# Side-chain substitutions in a nanobody designed against uroporphyrin-III C-methyltransferase

The nanobody covered a surface of loops and adjoining helices on uroporphyrin-III C-methyltransferase from Bacillales, where tryptophans lay among acidic and basic side chains. All structures and binding outcomes described here came from computation, and none was measured.

Target sequence: MVIQLKRIYEETEEKEGRRVLVDGVWPRGIAKDKAKVDEWARDVAPSKQLRQWFSHDPEKFDEFKEKYKQELEQNTEQAEALDQLKQTVREQNKQVTLVFAAKEETYNHARVLKEILDRQPKDS

Starting nanobody sequence: EVQLVESGGGLVQPGRSLTLSCAASGFTVSDQVGGWYRQAPGKQRELVAAIDRDDIDYADSVKGRFTISRDNAKNSIYLQMNSLRPEDTALYYCAILYYKRVGSYYIPDEDYWGQGTQVTVSS

Predicted complex (target, then binder):
Amino acid sequence: MVIQLKRIYEETEEKEGRRVLVDGVWPRGIAKDKAKVDEWARDVAPSKQLRQWFSHDPEKFDEFKEKYKQELEQNTEQAEALDQLKQTVREQNKQVTLVFAAKEETYNHARVLKEILDRQPKDS
Amino acid sequence: EVQLVESGGGLVQPGRSLTLSCAASGFTVSDQVGGWYRQAPGKQRELVAAIDRDDIDYADSVKGRFTISRDNAKNSIYLQMNSLRPEDTALYYCAILYYKRVGSYYIPDEDYWGQGTQVTVSS
């Protein structure tokens, strides 16, 4: 079982499992019934300041990843949203697709979340 | 009863200003995606401005001229339209894209739309 990443504008496929939107704002130009988002984990997204600084620049991605992980550890709302996302991934046996709007499909926050979720230990 | 009531439209000369208001009842607009949309005759409905918490977005054609705002105490959203042009002529709709909060998640729910208010800009 593999956590998938998918742009919200792409057509849905049967093996996506639970579709969780991980952007902080609703993607422009797509209706709810077309997006087929099961849950919106909007509070897990990077802060507006961090997102604007990063601007999906591949040269900044390593630094972005460290800053984003630091936000997720230190900001209460982001930490709680991440904990709930971790629980969703465990409950769905990794049958989860993280959905995002960015045109940059590699160097984005959804990839950072996948790395975190793939490495989570089992709860005691 | 859920309602969105728009007001403030009218006929104005180019270069003038209008303020559109959208009052919501039956639900709370805070924590939701609020927006103004417009539809000119023969054209598709387009987003004019959106507000989502402290994130604001504008269509390129209105940036610098229009300002969206929200007053949570009055459960209302507003559109200040300055430097109006004939191409701004349209039926303007208020909309709330509603999401129900469950824990730290938001679950899609029904959207709410007003009936529209006409803005006509003519010389």

Residues were numbered sequentially along each chain, without an antibody scheme. At the start, the binder's second complementarity-determining region (CDR2) met target Val25, Arg28, Arg42 and Asp43, while CDR3 ran alongside target Glu39 and Trp40 and reached Lys32. Each design introduced binder substitutions into the running best and was compared with it.

## 1. p.Pro108Lys

The CDR3 substitution p.Pro108Lys gave a predicted loss and was dropped. Proline had only grazed target Lys32, Val37 and Asp38, and the lysine variant could not be placed reliably. The proline may have helped shape the loop, but the contacts did not settle the cause.

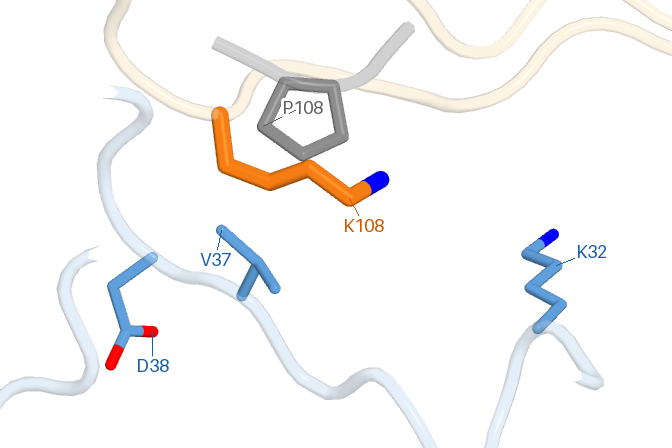
The p.Pro108Lys site, with the old side chain in gray, the new one in orange and target Lys32, Val37 and Asp38 in blue. The close-ups each come from a single predicted structure, whose polar contacts are dashed; the discussion ignores those that don't recur across predictions.

## 2. p.Ile107Val

The predicted effect of p.Ile107Val was neutral, so the starting design remained the running best. Isoleucine had rested against target Glu39, whereas the shorter valine just brushed Asp38. That packing apparently contributed little.

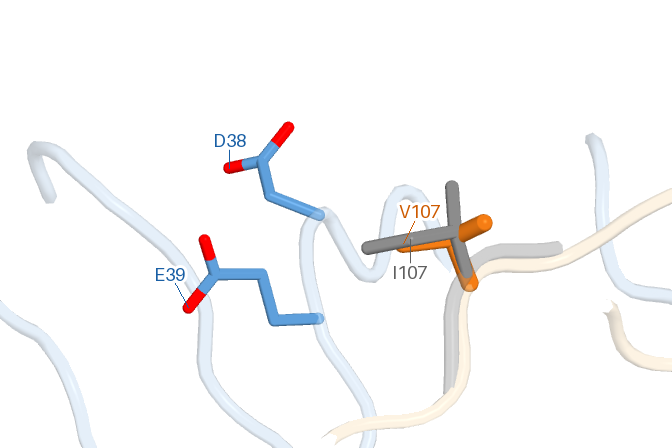
The p.Ile107Val site beside target Asp38 and Glu39.

## 3. p.Tyr105Thr

In CDR3, p.Tyr105Thr produced a large predicted gain and was carried forward. Tyrosine had lain against target Glu39, Ala41 and Gln84 and hydrogen-bonded to Thr88. Threonine still touched Glu39 and Gln84, but formed hydrogen bonds to Glu39 and the backbone of Trp40. Binder Ser104 also shifted from target Ala81 and Gln84 to Glu80. A hydroxyl held close to the main chain probably suited the short distance to the target loop.

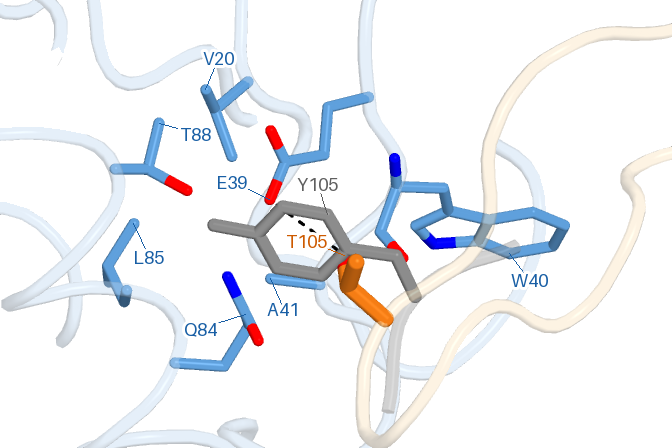
The p.Tyr105Thr site among target residues including Glu39, Trp40, Gln84 and Thr88.

## 4. p.Thr105Gln

The design carrying p.Thr105Gln was far inferior by the score, and threonine stayed. Glutamine preserved the hydrogen bond to target Glu39 and the packing against Glu39 and Gln84, but lacked the bond to the Trp40 backbone. Tyrosine had lacked it too, suggesting that this bond, or the compact shape permitting it, distinguished threonine.

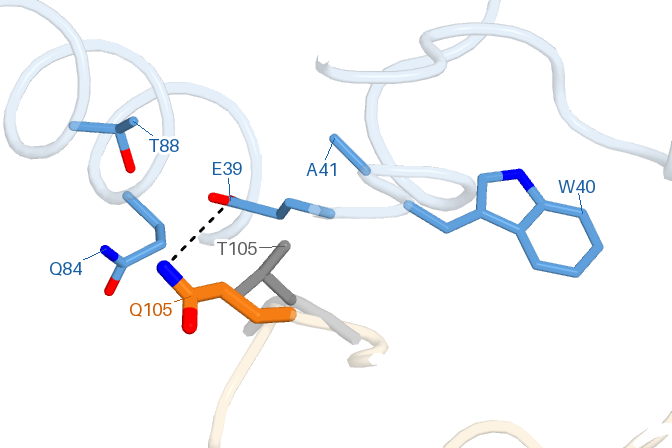
The p.Thr105Gln site with target Glu39, Trp40, Ala41, Gln84 and Thr88.

## 5. p.Tyr99His

The predicted effect of p.Tyr99His in CDR3 was positive, making this design the running best. Tyrosine had contacted target Trp26, Lys32 and Trp40, of which histidine retained only Trp40. Elsewhere, binder Tyr106 gained a hydrogen bond to target Asp43, and binder Pro108 exchanged target Asp38 for Lys32 and Val37. The benefit may have come from these adjustments or from removing a poorly accommodated hydroxyl.

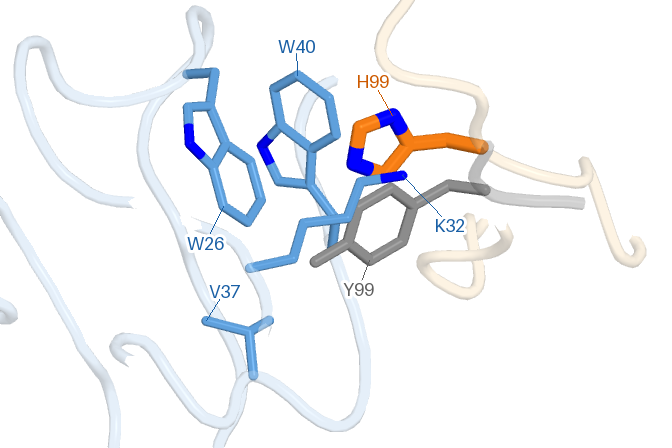
The p.Tyr99His site with target Trp26, Lys32, Val37 and Trp40.

## 6. p.Asp52Phe

A large predicted loss followed p.Asp52Phe in CDR2, and it was not kept. Aspartate had touched target Val25, hydrogen-bonded to the Trp26 backbone and formed a salt bridge with Arg42. Phenylalanine instead leaned on Trp40 and Arg42, while binder Arg53 lost its packing against target Arg42 and binder Tyr106 its bond to target Asp43. Nonpolar contact apparently could not replace a carboxylate matched to both a backbone amide and a positive charge.

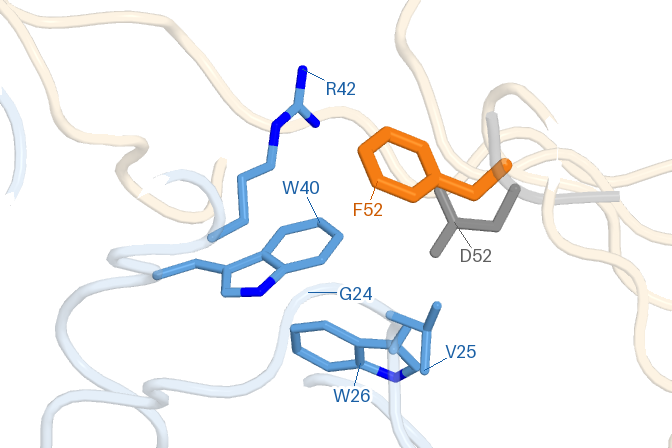
The p.Asp52Phe site with target Gly24, Val25, Trp26, Trp40 and Arg42.

## 7. p.Tyr106Val

For p.Tyr106Val in CDR3, the predicted effect was strongly negative, and tyrosine was retained. Valine kept the main-chain hydrogen bond with target Trp40 and still touched Trp40 and Arg42, but could not hydrogen-bond to Asp43. New binder contacts with target Arg28 and Lys48 did not compensate. Beyond the missing hydroxyl, valine probably covered the tryptophan and arginine less well than a broad aromatic ring.

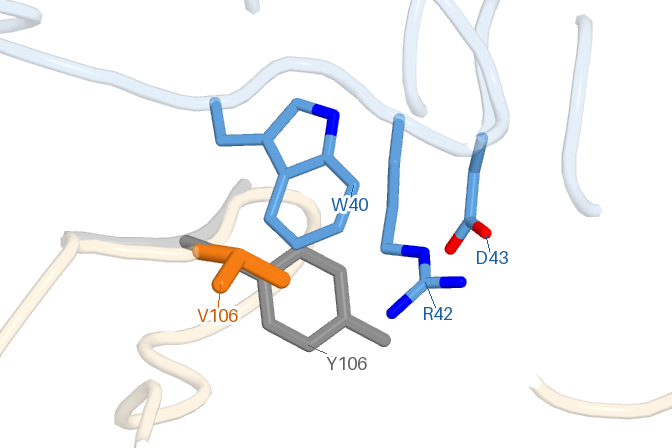
The p.Tyr106Val site beside target Trp40, Arg42 and Asp43.

## 8. p.Asp52Phe + p.Arg53Trp + p.His99Met

Together, p.Asp52Phe + p.Arg53Trp + p.His99Met caused a large predicted loss, and none was kept. Binder Phe52 had no stable target contact and Trp53 only skimmed target Arg42, so the salt bridges from these positions to Arg42 and Asp43 disappeared. Binder Met99 touched target Trp26 as well as Trp40. Removing the CDR2 charge pairs was a plausible cause, consistent with design 6, although the individual contributions could not be separated.

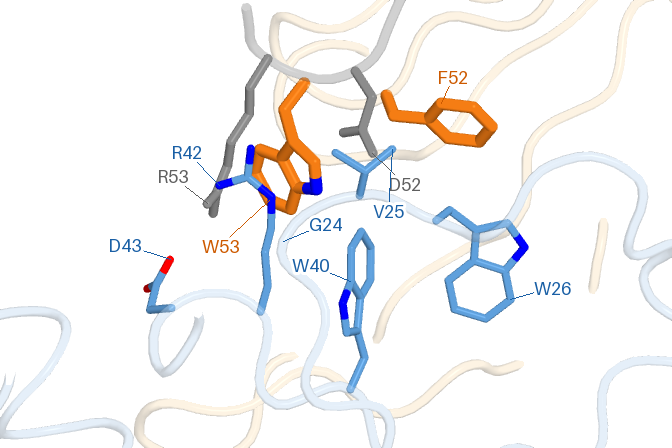
The p.Asp52Phe + p.Arg53Trp sites with target residues including Val25, Trp26, Arg42 and Asp43.

## 9. p.Ser104Gly

With p.Ser104Gly in CDR3, the design was about level by the score, and the running best was unchanged. Serine had rested on target Glu80, while glycine made only glancing contact with Glu80, Ala81 and Gln84. Binder Asp31 gained a salt bridge to target Arg42, without net benefit. The serine side chain seemed dispensable.

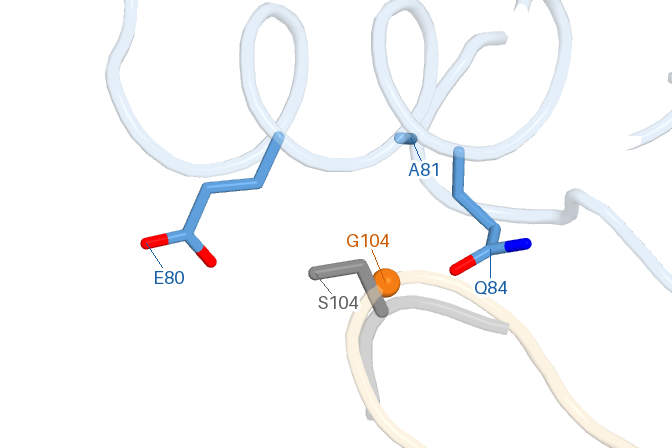
The p.Ser104Gly site beside target Glu80, Ala81 and Gln84.

## 10. p.Asp52Arg + p.Tyr106His + p.Ile107Phe

The combination p.Asp52Arg + p.Tyr106His + p.Ile107Phe was far inferior by the score and was discarded. The original residues had engaged target Val25, Trp26, Glu39, Trp40, Arg42 and Asp43, but no dependable arrangement emerged for their replacements. Reversing the charge opposite target Arg42 could have caused repulsion, though the accompanying CDR3 substitutions prevented a firm attribution.

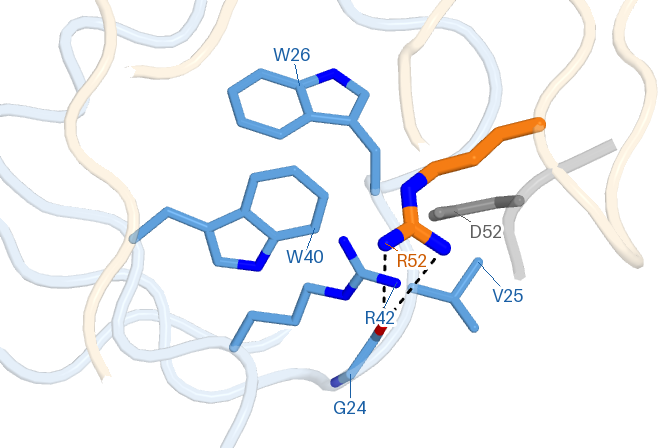
The p.Asp52Arg site with target Gly24, Val25, Trp26, Trp40 and Arg42.

## 11. p.Arg53Tyr

In CDR2, p.Arg53Tyr had a strongly negative predicted effect, so arginine stayed. Arginine had lain against target Arg42, despite their like charges, and formed a salt bridge with Asp43. Tyrosine kept only the Arg42 packing, and binder Tyr106 also lost its bond to Asp43. The salt bridge appeared to outweigh any repulsion between the arginines.

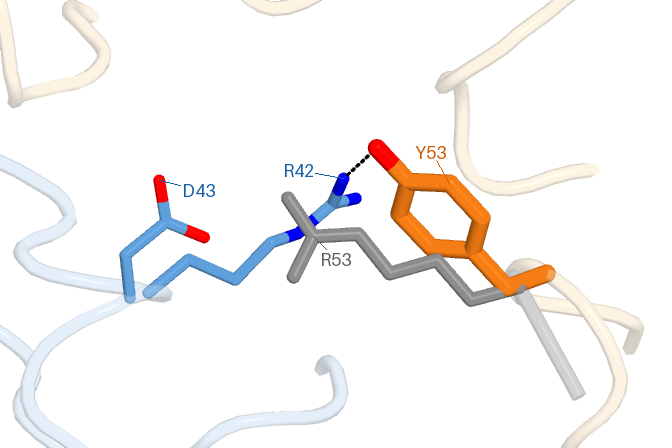
The p.Arg53Tyr site beside target Arg42 and Asp43.

## 12. p.His99Phe

The p.His99Phe design was superior by the score and became the running best. Where histidine had reached only target Trp40, phenylalanine also met Trp26 and Lys32. A nonpolar ring probably suited the tryptophans and the hydrocarbon portion of the lysine. Binder Tyr106 lost its hydrogen bond to target Asp43, suggesting that this bond was not essential.

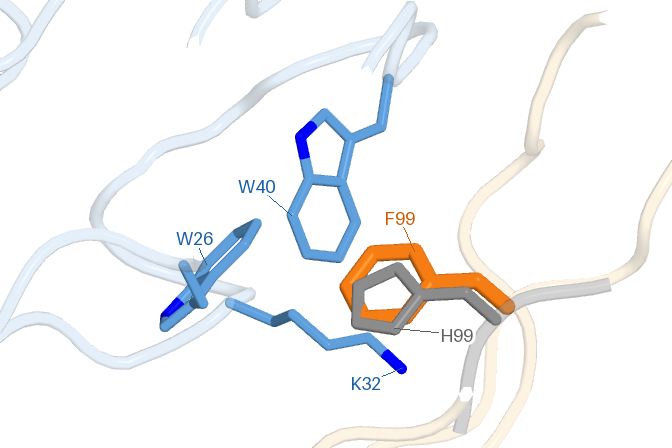
The p.His99Phe site among target Trp26, Lys32 and Trp40.

## 13. p.Tyr106Pro

Introducing p.Tyr106Pro brought a large predicted loss, leaving the running best unchanged. Tyrosine had paired its backbone with that of target Trp40 and lain against Trp40 and Arg42, whereas the placement of the proline variant was uncertain. Proline lacks both an amide hydrogen and an aromatic ring, so it may have disrupted the pairing and the packing alike.

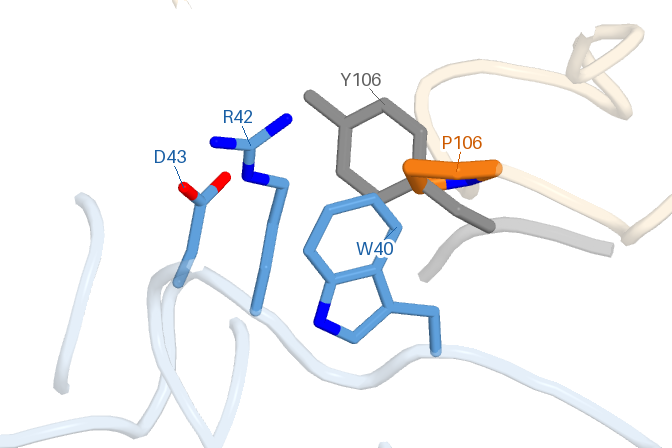
The p.Tyr106Pro site with target Trp40, Arg42 and Asp43.

## 14. p.Glu110Gln

The CDR3 substitution p.Glu110Gln gave no appreciable predicted gain or loss and was not carried forward. Both residues made only marginal contact with target Lys32, so the charge at this peripheral position probably mattered little.

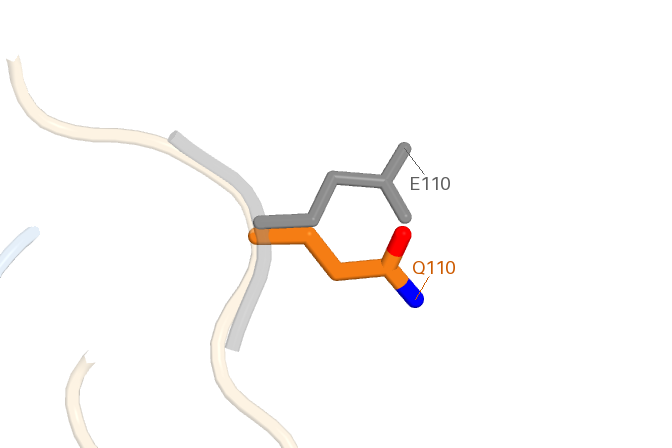
The p.Glu110Gln site, with no target residue near enough to be drawn.

## 15. p.Ile56Leu + p.Leu97Tyr + p.Ser104Lys

Together, p.Ile56Leu + p.Leu97Tyr + p.Ser104Lys yielded a predicted gain, and all were retained. In CDR2, Leu56 hydrogen-bonded through its backbone to target Arg28, where isoleucine had made no lasting contact. In CDR3, Tyr97 kept the leucine's contact with target Trp26 and extended to Ala31 and Lys32. Binder Lys104 stayed against target Glu80, adding a salt bridge to it and contact with Gln84. Broader packing and charge pairing could both have helped, but no substitution was tested alone.

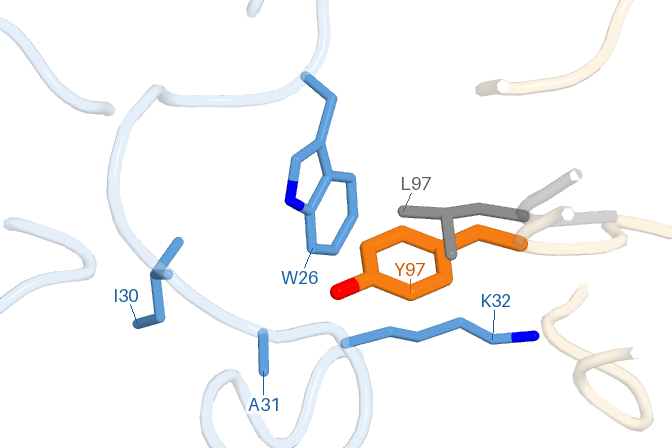
The p.Leu97Tyr site with target Trp26, Ile30, Ala31 and Lys32.

## 16. p.Phe99Tyr

The predicted effect of p.Phe99Tyr was strongly negative, and phenylalanine remained. Both rings contacted target Trp26, Lys32 and Trp40, so the contacts did not explain the difference. One inference, consistent with histidine also outranking tyrosine, was that the hydroxyl was crowded or shielded from water without a bonding partner.

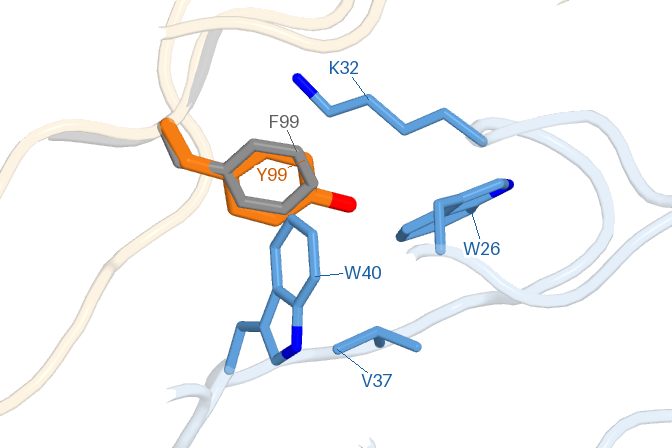
The p.Phe99Tyr site with target Trp26, Lys32, Val37 and Trp40.

## The final design and the preferences of the target

Design 15 was the best overall and was far superior to the start by the score. It differed from the start by p.Ile56Leu + p.Leu97Tyr + p.Tyr99Phe + p.Ser104Lys + p.Tyr105Thr, and its interface was predicted with confidence.

Final nanobody sequence: EVQLVESGGGLVQPGRSLTLSCAASGFTVSDQVGGWYRQAPGKQRELVAAIDRDDLDYADSVKGRFTISRDNAKNSIYLQMNSLRPEDTALYYCAIYYFKRVGKTYIPDEDYWGQGTQVTVSS

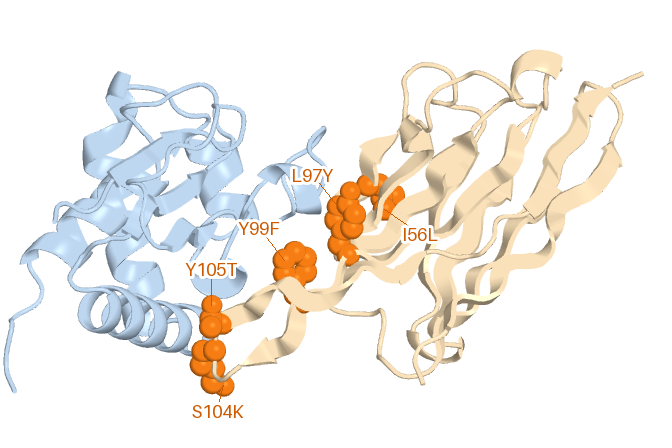
The whole final complex, with the target in pale blue, the binder in pale orange and the side chains that differ from the start as orange spheres.

In CDR2, the predictions favored complementary charges, with binder Asp52 facing target Arg42 and binder Arg53 facing target Asp43. In CDR3, they favored the compact, hydroxyl-bearing Thr105 against target Glu39 and the Trp40 backbone, the aromatic Tyr106 along target Trp40 and Arg42, and the nonpolar Phe99 ring against target Trp26, Lys32 and Trp40. Binder Leu56, Tyr97 and Lys104 were supported only as a group, while positions 104, 107 and 110 tolerated modest changes.

The predictions argued against replacing the binder's charges at 52 and 53 with aromatic rings, placing tyrosine at 99, using glutamine or tyrosine at 105, exchanging Tyr106 for valine or proline, and replacing Pro108 with lysine.